# Swapping residues in a minibinder against Ribonuclease VapC

The target was Ribonuclease VapC from Verrucomicrobiae.

Target sequence: MPATGNVLLDTTIVIAHFRNDPALDSKLAQAATLYLPWAVLGELYYGAYKSDHRAKTLRQVRIFLNAVVLLTPSEITAELYGQIKSTLAVAGTPIPENDIWIAALAREHRLPLATRDDHFTIVTGLTVLKW

Starting binder sequence: EKVTREEFERRARAYYLEEYGDPEEAERVLALFREAAGDDEEEEDFEDLMSLFRFAATLWRMRNR

The predicted pose of the binder on its target:
């Protein structure tokens, strides 16, 4: 039974939703609370400002933000970031900086992370939902 | 088809009422739509605006029902 509870979203899921991917409609509607990392919001705005469809994309981001709970970093987030980054560096398997912050928030709040990005598979302590 | 914002909102309100039967909800979804769409006074493409409005309606109903 997939969880109908709280879910943390990464950029890949939000972009797919903006593009009307039908695989996401029921999953997003069934989640109890959708959480969005501040780093993902930054990526969404960057994508919007560089898009050939800037106004449409900005409008979608603004509407979507009303449906989610924005997660901002804390001191706990920063410590988890350091732990995760150190572990990945020792293993020789770095991932993009924003993905480390996203993973830190997921672990801090014990939220499953919905994503289509393979980078998260090597981060221990995450529940990853491939949506 | 290009429409003014005023004409669009009239048609969007009618659409919501036909689909869901609740004029008070229609006004709340229009408020969400206006917040995101901004104060553009120029004519815009109807299908682009309607796509945004349906997106707003889906999200509003997910949050508030």
């Amino acid at each position: 039974m997939p969880a109908t509870g709280n879910v943390l979203l990464d950029t890949t899921i939000v972009i797919a939703h903006f593009r009307n991917d039908p695989a996401l409609d029921s999953k997003l509607a069934q989640a109890a609370t959708l959480y969005l990392p501040w780093a993902v919001l930054g990526e969404l705005y960057y994508g919007a400002y560089k898009s050939d469809h800037r106004a449409k994309t900005l409008r979608q981001v603004r509407i979507f933000l009303n449906a989610v709970v924005l997660l901002t970093p804390s001191e706990i987030t920063a410590e988890l970031y350091g732990q995760i980054k150190s572990t990945l560096a020792v293993a020789g398997t770095p991932i993009p900086e924003n993905d480390i912050w996203i993973a830190a928030l997921a672990r801090e709040h014990r939220l499953p992370l919905a994503t289509r990005d393979d980078h998260f598979t090597i981060v221990t302590g995450l529940t990853v939902l491939k949506w | 088809e290009k429409v003014t914002r005023e004409e669009f909102e009239r048609r969007a309100r009618a659409y919501y009422l036909e689909e869901y039967g609740d004029p008070e909800e229609a006004e709340r979804v229009l408020a969400l739509f206006r917040e995101a769409a901004g104060d553009d006074e120029e004519e815009e493409d109807f299908e682009d605006l309607m796509s945004l409005f349906r997106f707003a309606a889906t999200l509003w109903r997910m949050r508030n029902r």

All structures and binding effects here were computed, and only experiments could confirm them.

## Design 1: L59V

With L59V, in the binder's third helix, predicted affinity rose over the starting design. Leu59 had rested against target Ile63, Phe64 and Ala67, and the shorter valine kept Ile63 and Ala67 but gave up Phe64. It may have fitted this nonpolar patch more comfortably, though the contacts alone did not explain the gain. This design became the reference, the base for further swaps.

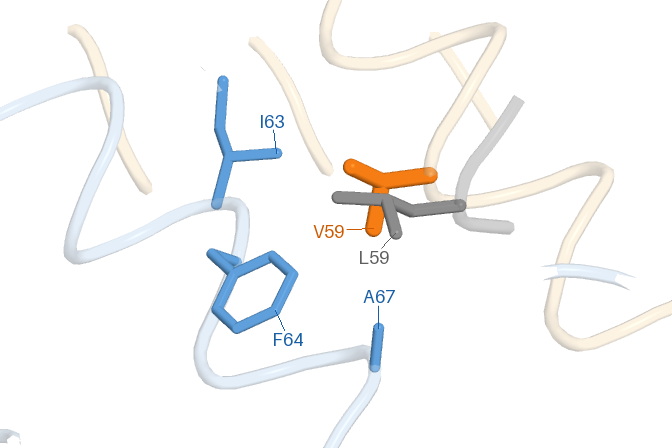
L59V, with the old side chain in gray, the new one in orange, and target Ile63, Phe64 and Ala67 in blue. The close-ups each come from a single predicted structure, whose polar contacts are dashed; the discussion ignores those that don't recur across predictions.

## Design 2: A37P

The loop swap A37P was predicted to diminish binding sharply. The backbone of binder Ala37, just past the second helix, had hydrogen-bonded to target Arg59, whereas the variant could not be placed reliably. Proline restricts the backbone and lacks an amide hydrogen, so it may have distorted this turn.

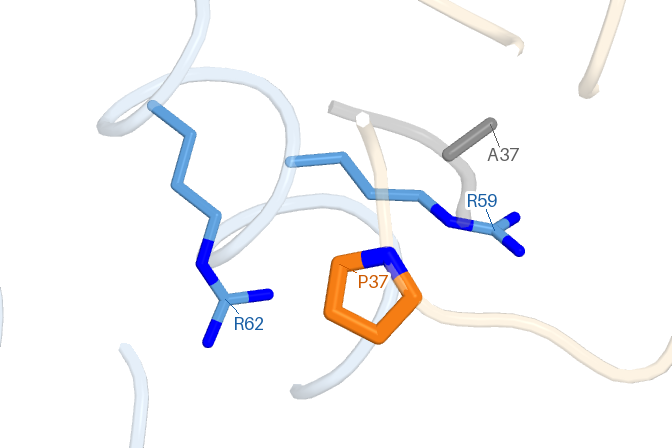
A37P overlaid on the reference pose, with target Arg59 and Arg62.

## Design 3: S51N and V59A

Together, S51N and V59A in the third helix underperformed badly in silico. Binder Ser51 had only grazed target Lys56, while Val59 had covered target Ile63 and Ala67. No dependable pose emerged. Alanine was perhaps too small for that patch, but the asparagine could also have been responsible.

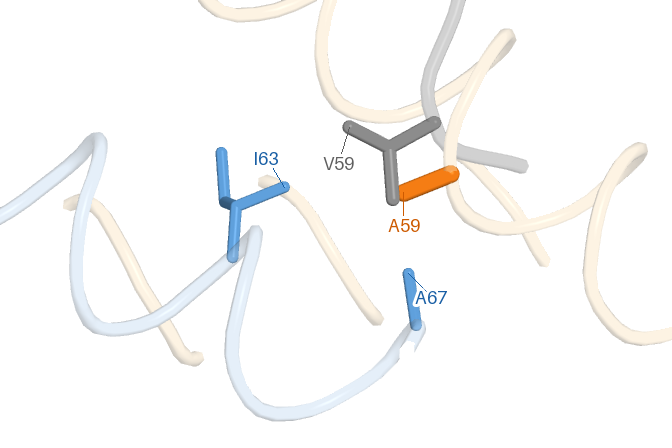
V59A beside target Ile63 and Ala67.

## Design 4: A37V and R63E

Predicted affinity fell with A37V and R63E. In the binder's loop, Val37 kept the backbone hydrogen bond to target Arg59 and also leaned on that residue. Near the end of the third helix, Glu63 still touched target Ala67 but lost the arginine's hydrogen bond to the target Asn66 backbone. Glutamate cannot donate such a bond, a plausible cause, although neither swap was isolated and nearby packing shifted too.

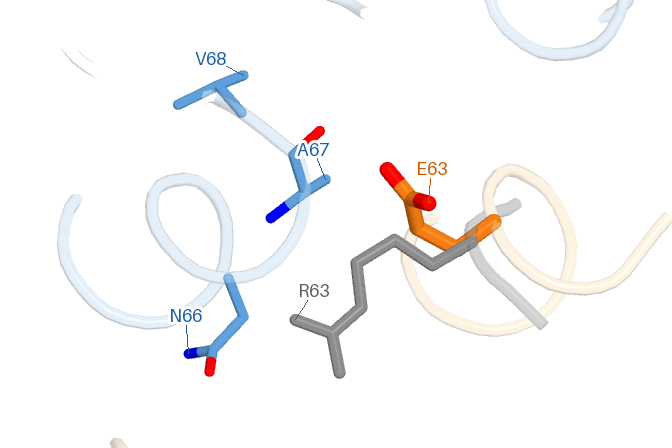
R63E with target Asn66, Ala67 and Val68.

## Design 5: A56V

The predicted effect of A56V was strongly negative. Ala56, in the binder's third helix, had sat against target Ile63, and with valine the binding mode became uncertain. There was probably little room for a branched side chain, and valine also suits helices less well than alanine.

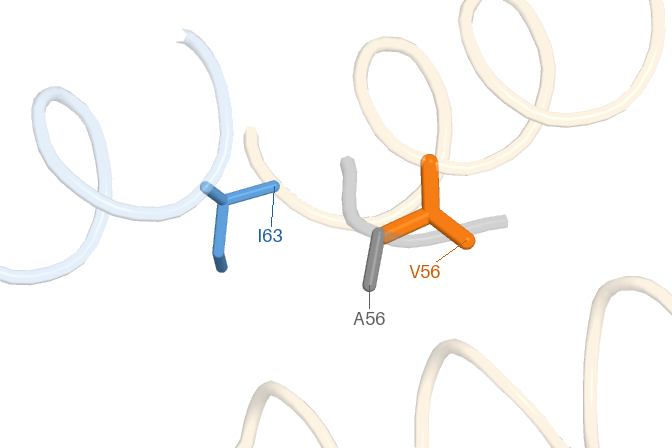
A56V next to target Ile63.

## Design 6: L52F

L52F gave much lower predicted affinity. From the third helix, binder Leu52 had nestled against target Arg59 and Ile63, but the variant found no trustworthy placement. Phenylalanine is also hydrophobic, so the likelier trouble was the size and rigidity of its ring.

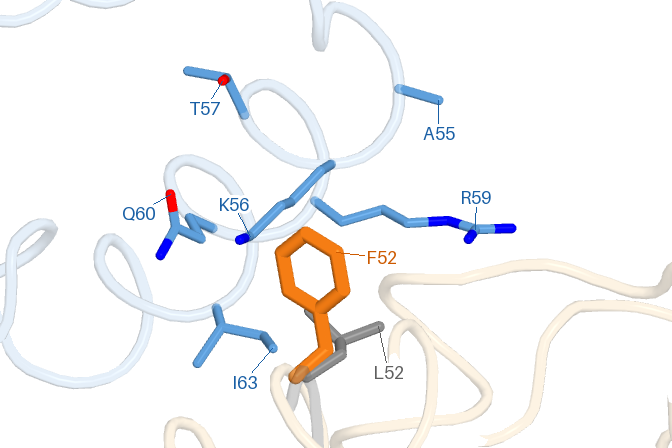
L52F superimposed on the reference pose, among target residues including Lys56, Arg59, Gln60 and Ile63.

## Design 7: M62Q

M62Q, late in the third helix, underperformed the reference in silico. Binder Met62 had lain against target Leu28 and Ala29. Glutamine kept the Ala29 contact and traded packing on Leu28 for a hydrogen bond to its backbone. That bond apparently did not repay the lost nonpolar contact and the cost of stripping water from an amide.

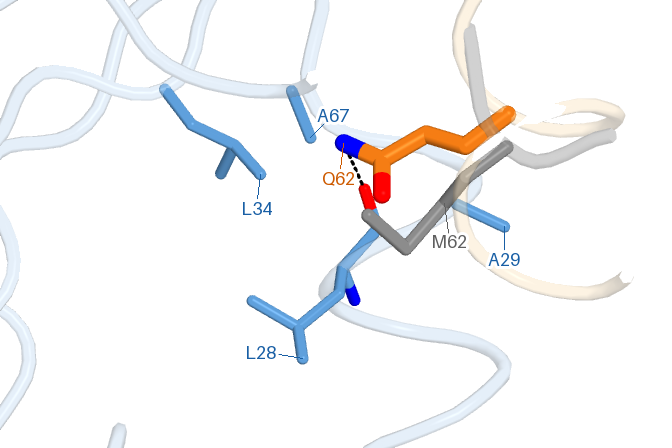
M62Q with target Leu28, Ala29, Leu34 and Ala67.

## Design 8: L32F and A37Y

Pairing L32F with A37Y was predicted to diminish binding. In the binder's second helix, Phe32 retained leucine's contact with target Ile63 but not with Asn66. In the loop, Tyr37 lay against target Arg59 and Ile63 without the former backbone hydrogen bond, and binder Ala36 lost touch with that arginine. Either ring could have disturbed the local fit.

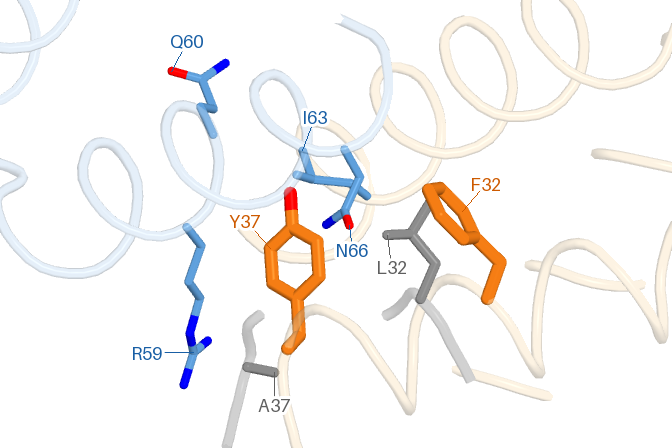
L32F and A37Y with target Arg59, Gln60, Ile63 and Asn66.

## Design 9: E43D

E43D left predicted affinity essentially unchanged. Neither acid made lasting contact with the target from this loop position, so shortening the side chain presumably mattered little. Binder Val59 slipped away from target Ala67 at no evident cost. The swap was not kept.

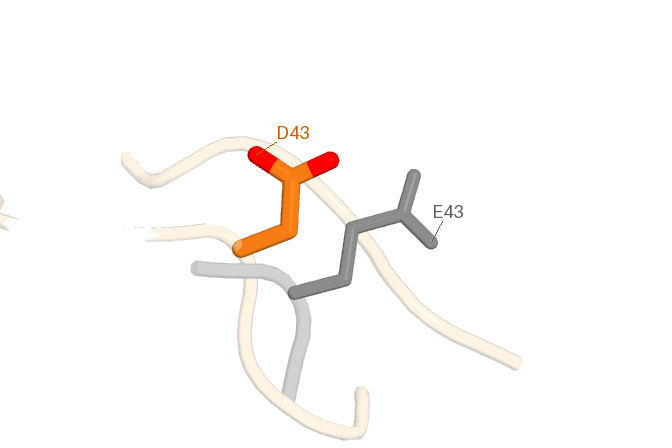
E43D, with no target residue near enough to be drawn.

## Design 10: R63W

Predicted affinity fell steeply with R63W. Binder Arg63 had hydrogen-bonded to the target Asn66 backbone while lying along Asn66 and Ala67, and the variant had no convincing bound arrangement. A bulky, stiff indole probably could not follow the path of the flexible arginine.

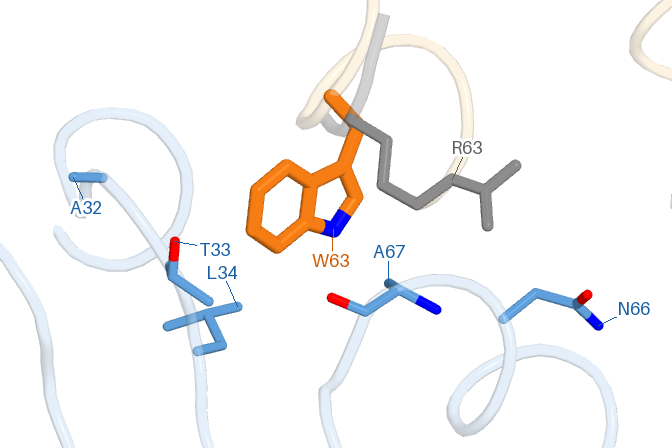
R63W with target Ala32, Thr33, Leu34, Asn66 and Ala67.

## Design 11: R63K

The predicted effect of R63K was about neutral. Lysine preserved the hydrogen bond to the target Asn66 backbone while shedding the packing against Asn66 and Ala67. This suggested that a flexible, positively charged donor mattered more here than the packing did. The reference still carried only L59V.

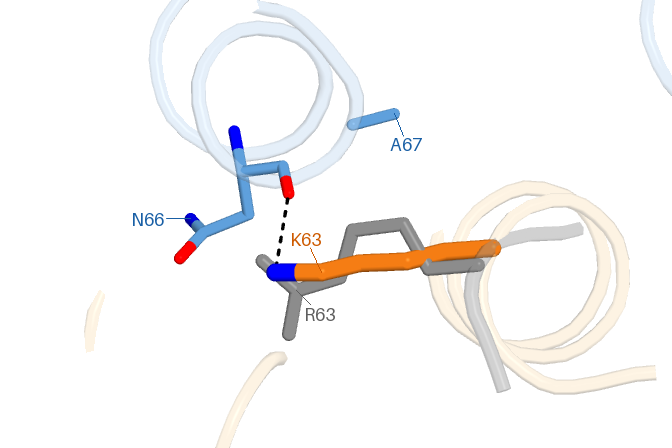
R63K beside target Asn66 and Ala67.

## Design 12: L52M and A56D

The design combining L52M and A56D had far lower predicted affinity. Both original third-helix residues had touched target Ile63, with Leu52 also reaching target Arg59, and the new complex could not be modelled with confidence. A charged aspartate against isoleucine was the natural suspect, though methionine's share remained unknown.

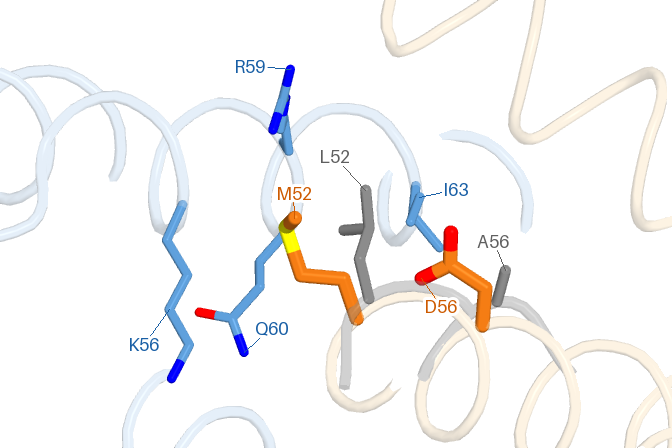
L52M and A56D laid over the reference pose, with target Lys56, Arg59, Gln60 and Ile63.

## Design 13: E44D and F55Q

E44D with F55Q had a strongly negative predicted effect. In the binder's loop, Glu44 had formed a salt bridge with target Arg59, while Phe55 in the third helix had fitted among target His17, Phe18, Gln60 and Ile63. The variant's pose was unreliable. Losing the ring probably hurt, but the shorter acid may have contributed.

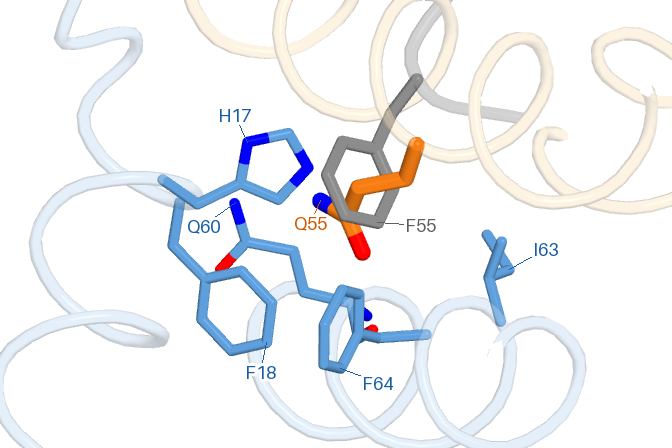
F55Q with target His17, Phe18, Gln60, Ile63 and Phe64.

## Design 14: A37W

A37W underperformed in silico. Tryptophan rested on target Arg59, but the backbone hydrogen bond disappeared, as did the salt bridge from binder Glu44. Binder Arg5 no longer sat near that like-charged target arginine, yet any relief seemed too small to offset the lost polar contacts.

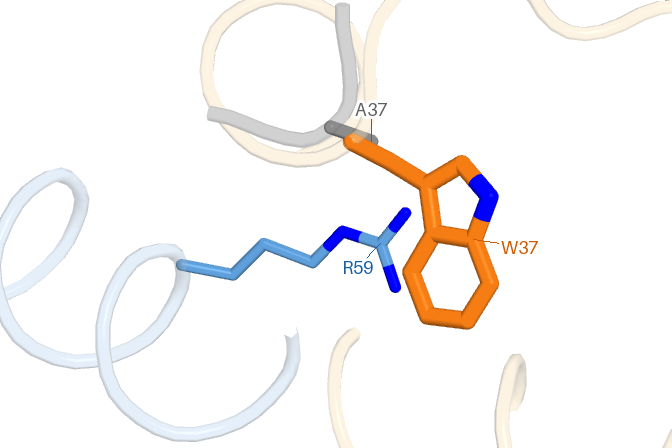
A37W next to target Arg59.

## Design 15: A36F and F55M

A36F and F55M together were predicted to diminish binding greatly. Binder Ala36, in the second helix, had sat close against target Arg59 and Ile63, and Phe55 had occupied the patch around target His17 and Phe18. With no credible pose to inspect, crowding at one site could not be separated from loss of the ring at the other.

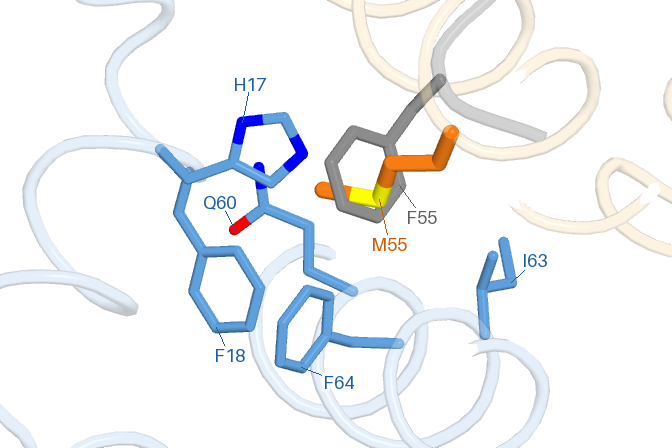
F55M with target His17, Phe18, Gln60, Ile63 and Phe64.

## Design 16: F55Y

F55Y outperformed the reference in silico. Tyrosine kept the ring's contacts with target His17, Phe18, Gln60 and Ile63 and added a hydrogen bond to His17. Gaining a polar partner while keeping the aromatic packing probably explained the benefit, even though binder Ala36 lost contact with target Arg59, and binder Ala56 with target Ile63. The new reference carried L59V and F55Y.

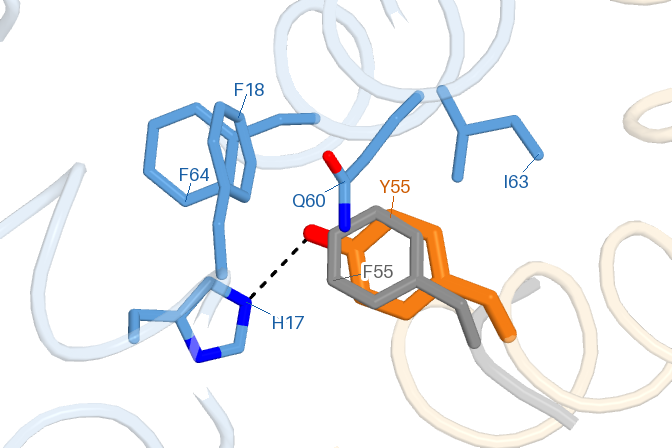
F55Y among target His17, Phe18, Gln60, Ile63 and Phe64.

## Design 17: E44M and R63K

With E44M and R63K, predicted affinity rose sharply. Binder Met44 gave up the salt bridge to target Arg59 and settled against target Ala55 and Lys56. That arginine lost its hydrogen bond to binder Ala37 and its proximity to binder Arg5, but now met binder Phe33 and Glu41 and hydrogen-bonded to the Phe33 backbone.

In the reference, binder Arg63 had shifted to bond with the backbones of target Leu28, Ala31 and Ala32, touching Leu34 and Ala67. Lys63 bonded to the target Asn66 backbone instead. The earlier neutrality of R63K hinted that Met44 drove the gain, but the background had changed, so the credit stayed with the pair. Both swaps joined the reference.

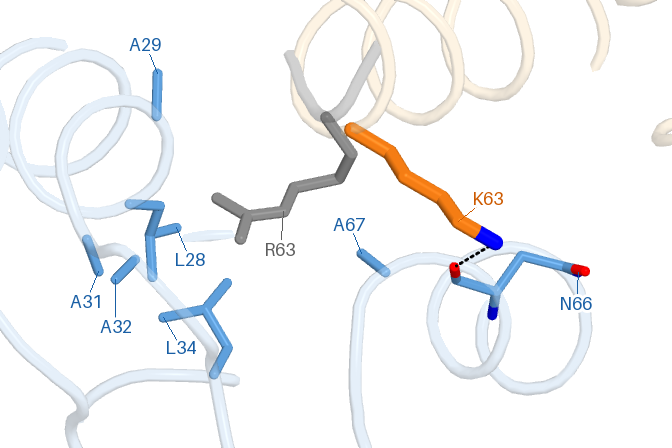
R63K with target residues including Leu28, Ala31, Ala32, Leu34, Asn66 and Ala67.

## Design 18: F33Y

Predicted affinity was lower with F33Y, in the second helix. Tyrosine retained phenylalanine's packing and backbone hydrogen bond with target Arg59 and added a further hydrogen bond to it. The contacts did not account for the decline, though partly burying the hydroxyl may have cost more than the bond returned.

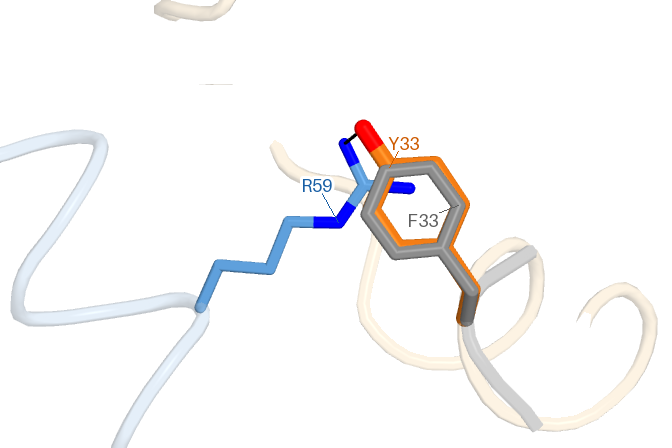
F33Y beside target Arg59.

## Design 19: M44Y and L52V

M44Y with L52V underperformed by a wide margin in silico. Binder Tyr44 lost methionine's hold on target Ala55 and Lys56 and found no stable replacement. Binder Leu52 had spanned target Lys56, Arg59, Gln60 and Ile63, but valine reached only Arg59. Binder Phe33 and Glu41 also let go of that arginine, suggesting that one or both swaps loosened the whole region.

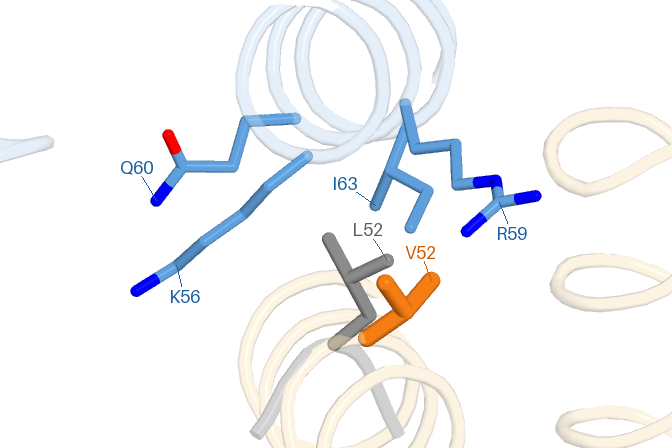
L52V with target Lys56, Arg59, Gln60 and Ile63.

## The final design: E44M, F55Y, L59V and R63K

Design 17 was the best overall, with a confidently modelled interface and much higher predicted affinity than the start.

Final binder sequence: EKVTREEFERRARAYYLEEYGDPEEAERVLALFREAAGDDEEEMDFEDLMSLFRYAATVWRMKNR

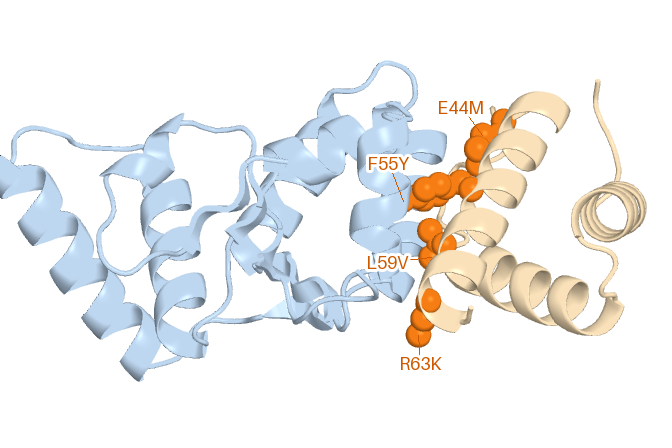
The final complex, with the target in pale blue, the binder in pale orange and the side chains from E44M, F55Y, L59V and R63K as orange spheres.

## What the predictions favored

The predictions favored closely fitted nonpolar side chains around target Ile63, supplied by binder Leu32, Ala36, Leu52, Ala56 and Val59. Beside them, binder position 55 did best with tyrosine, whose ring met target Phe18 and Phe64 while it hydrogen-bonded to His17.

Target Lys56 and Arg59 took both packing and polar partners. In the final model, binder Met44 lay against the lysine, with Asp48 forming a salt bridge and Ser51 a hydrogen bond, while binder Phe33 and a salt bridge from Glu41 held the arginine. At the binder's far end, the predictions preferred methionine to glutamine at 62, against target Leu28 and Ala29, and a flexible positive donor at 63 for the target Asn66 backbone.

The single swaps argued against proline or tryptophan at binder position 37, tryptophan at 63, and extra bulk at 52 or 56. Removing the ring at 55, shrinking 59 to alanine and placing acids at 56 or 63 also looked unfavorable, though only in paired swaps. An extra hydrogen bond was not enough in itself: it accompanied higher predicted affinity with binder Tyr55, but lower with Tyr33 and Gln62.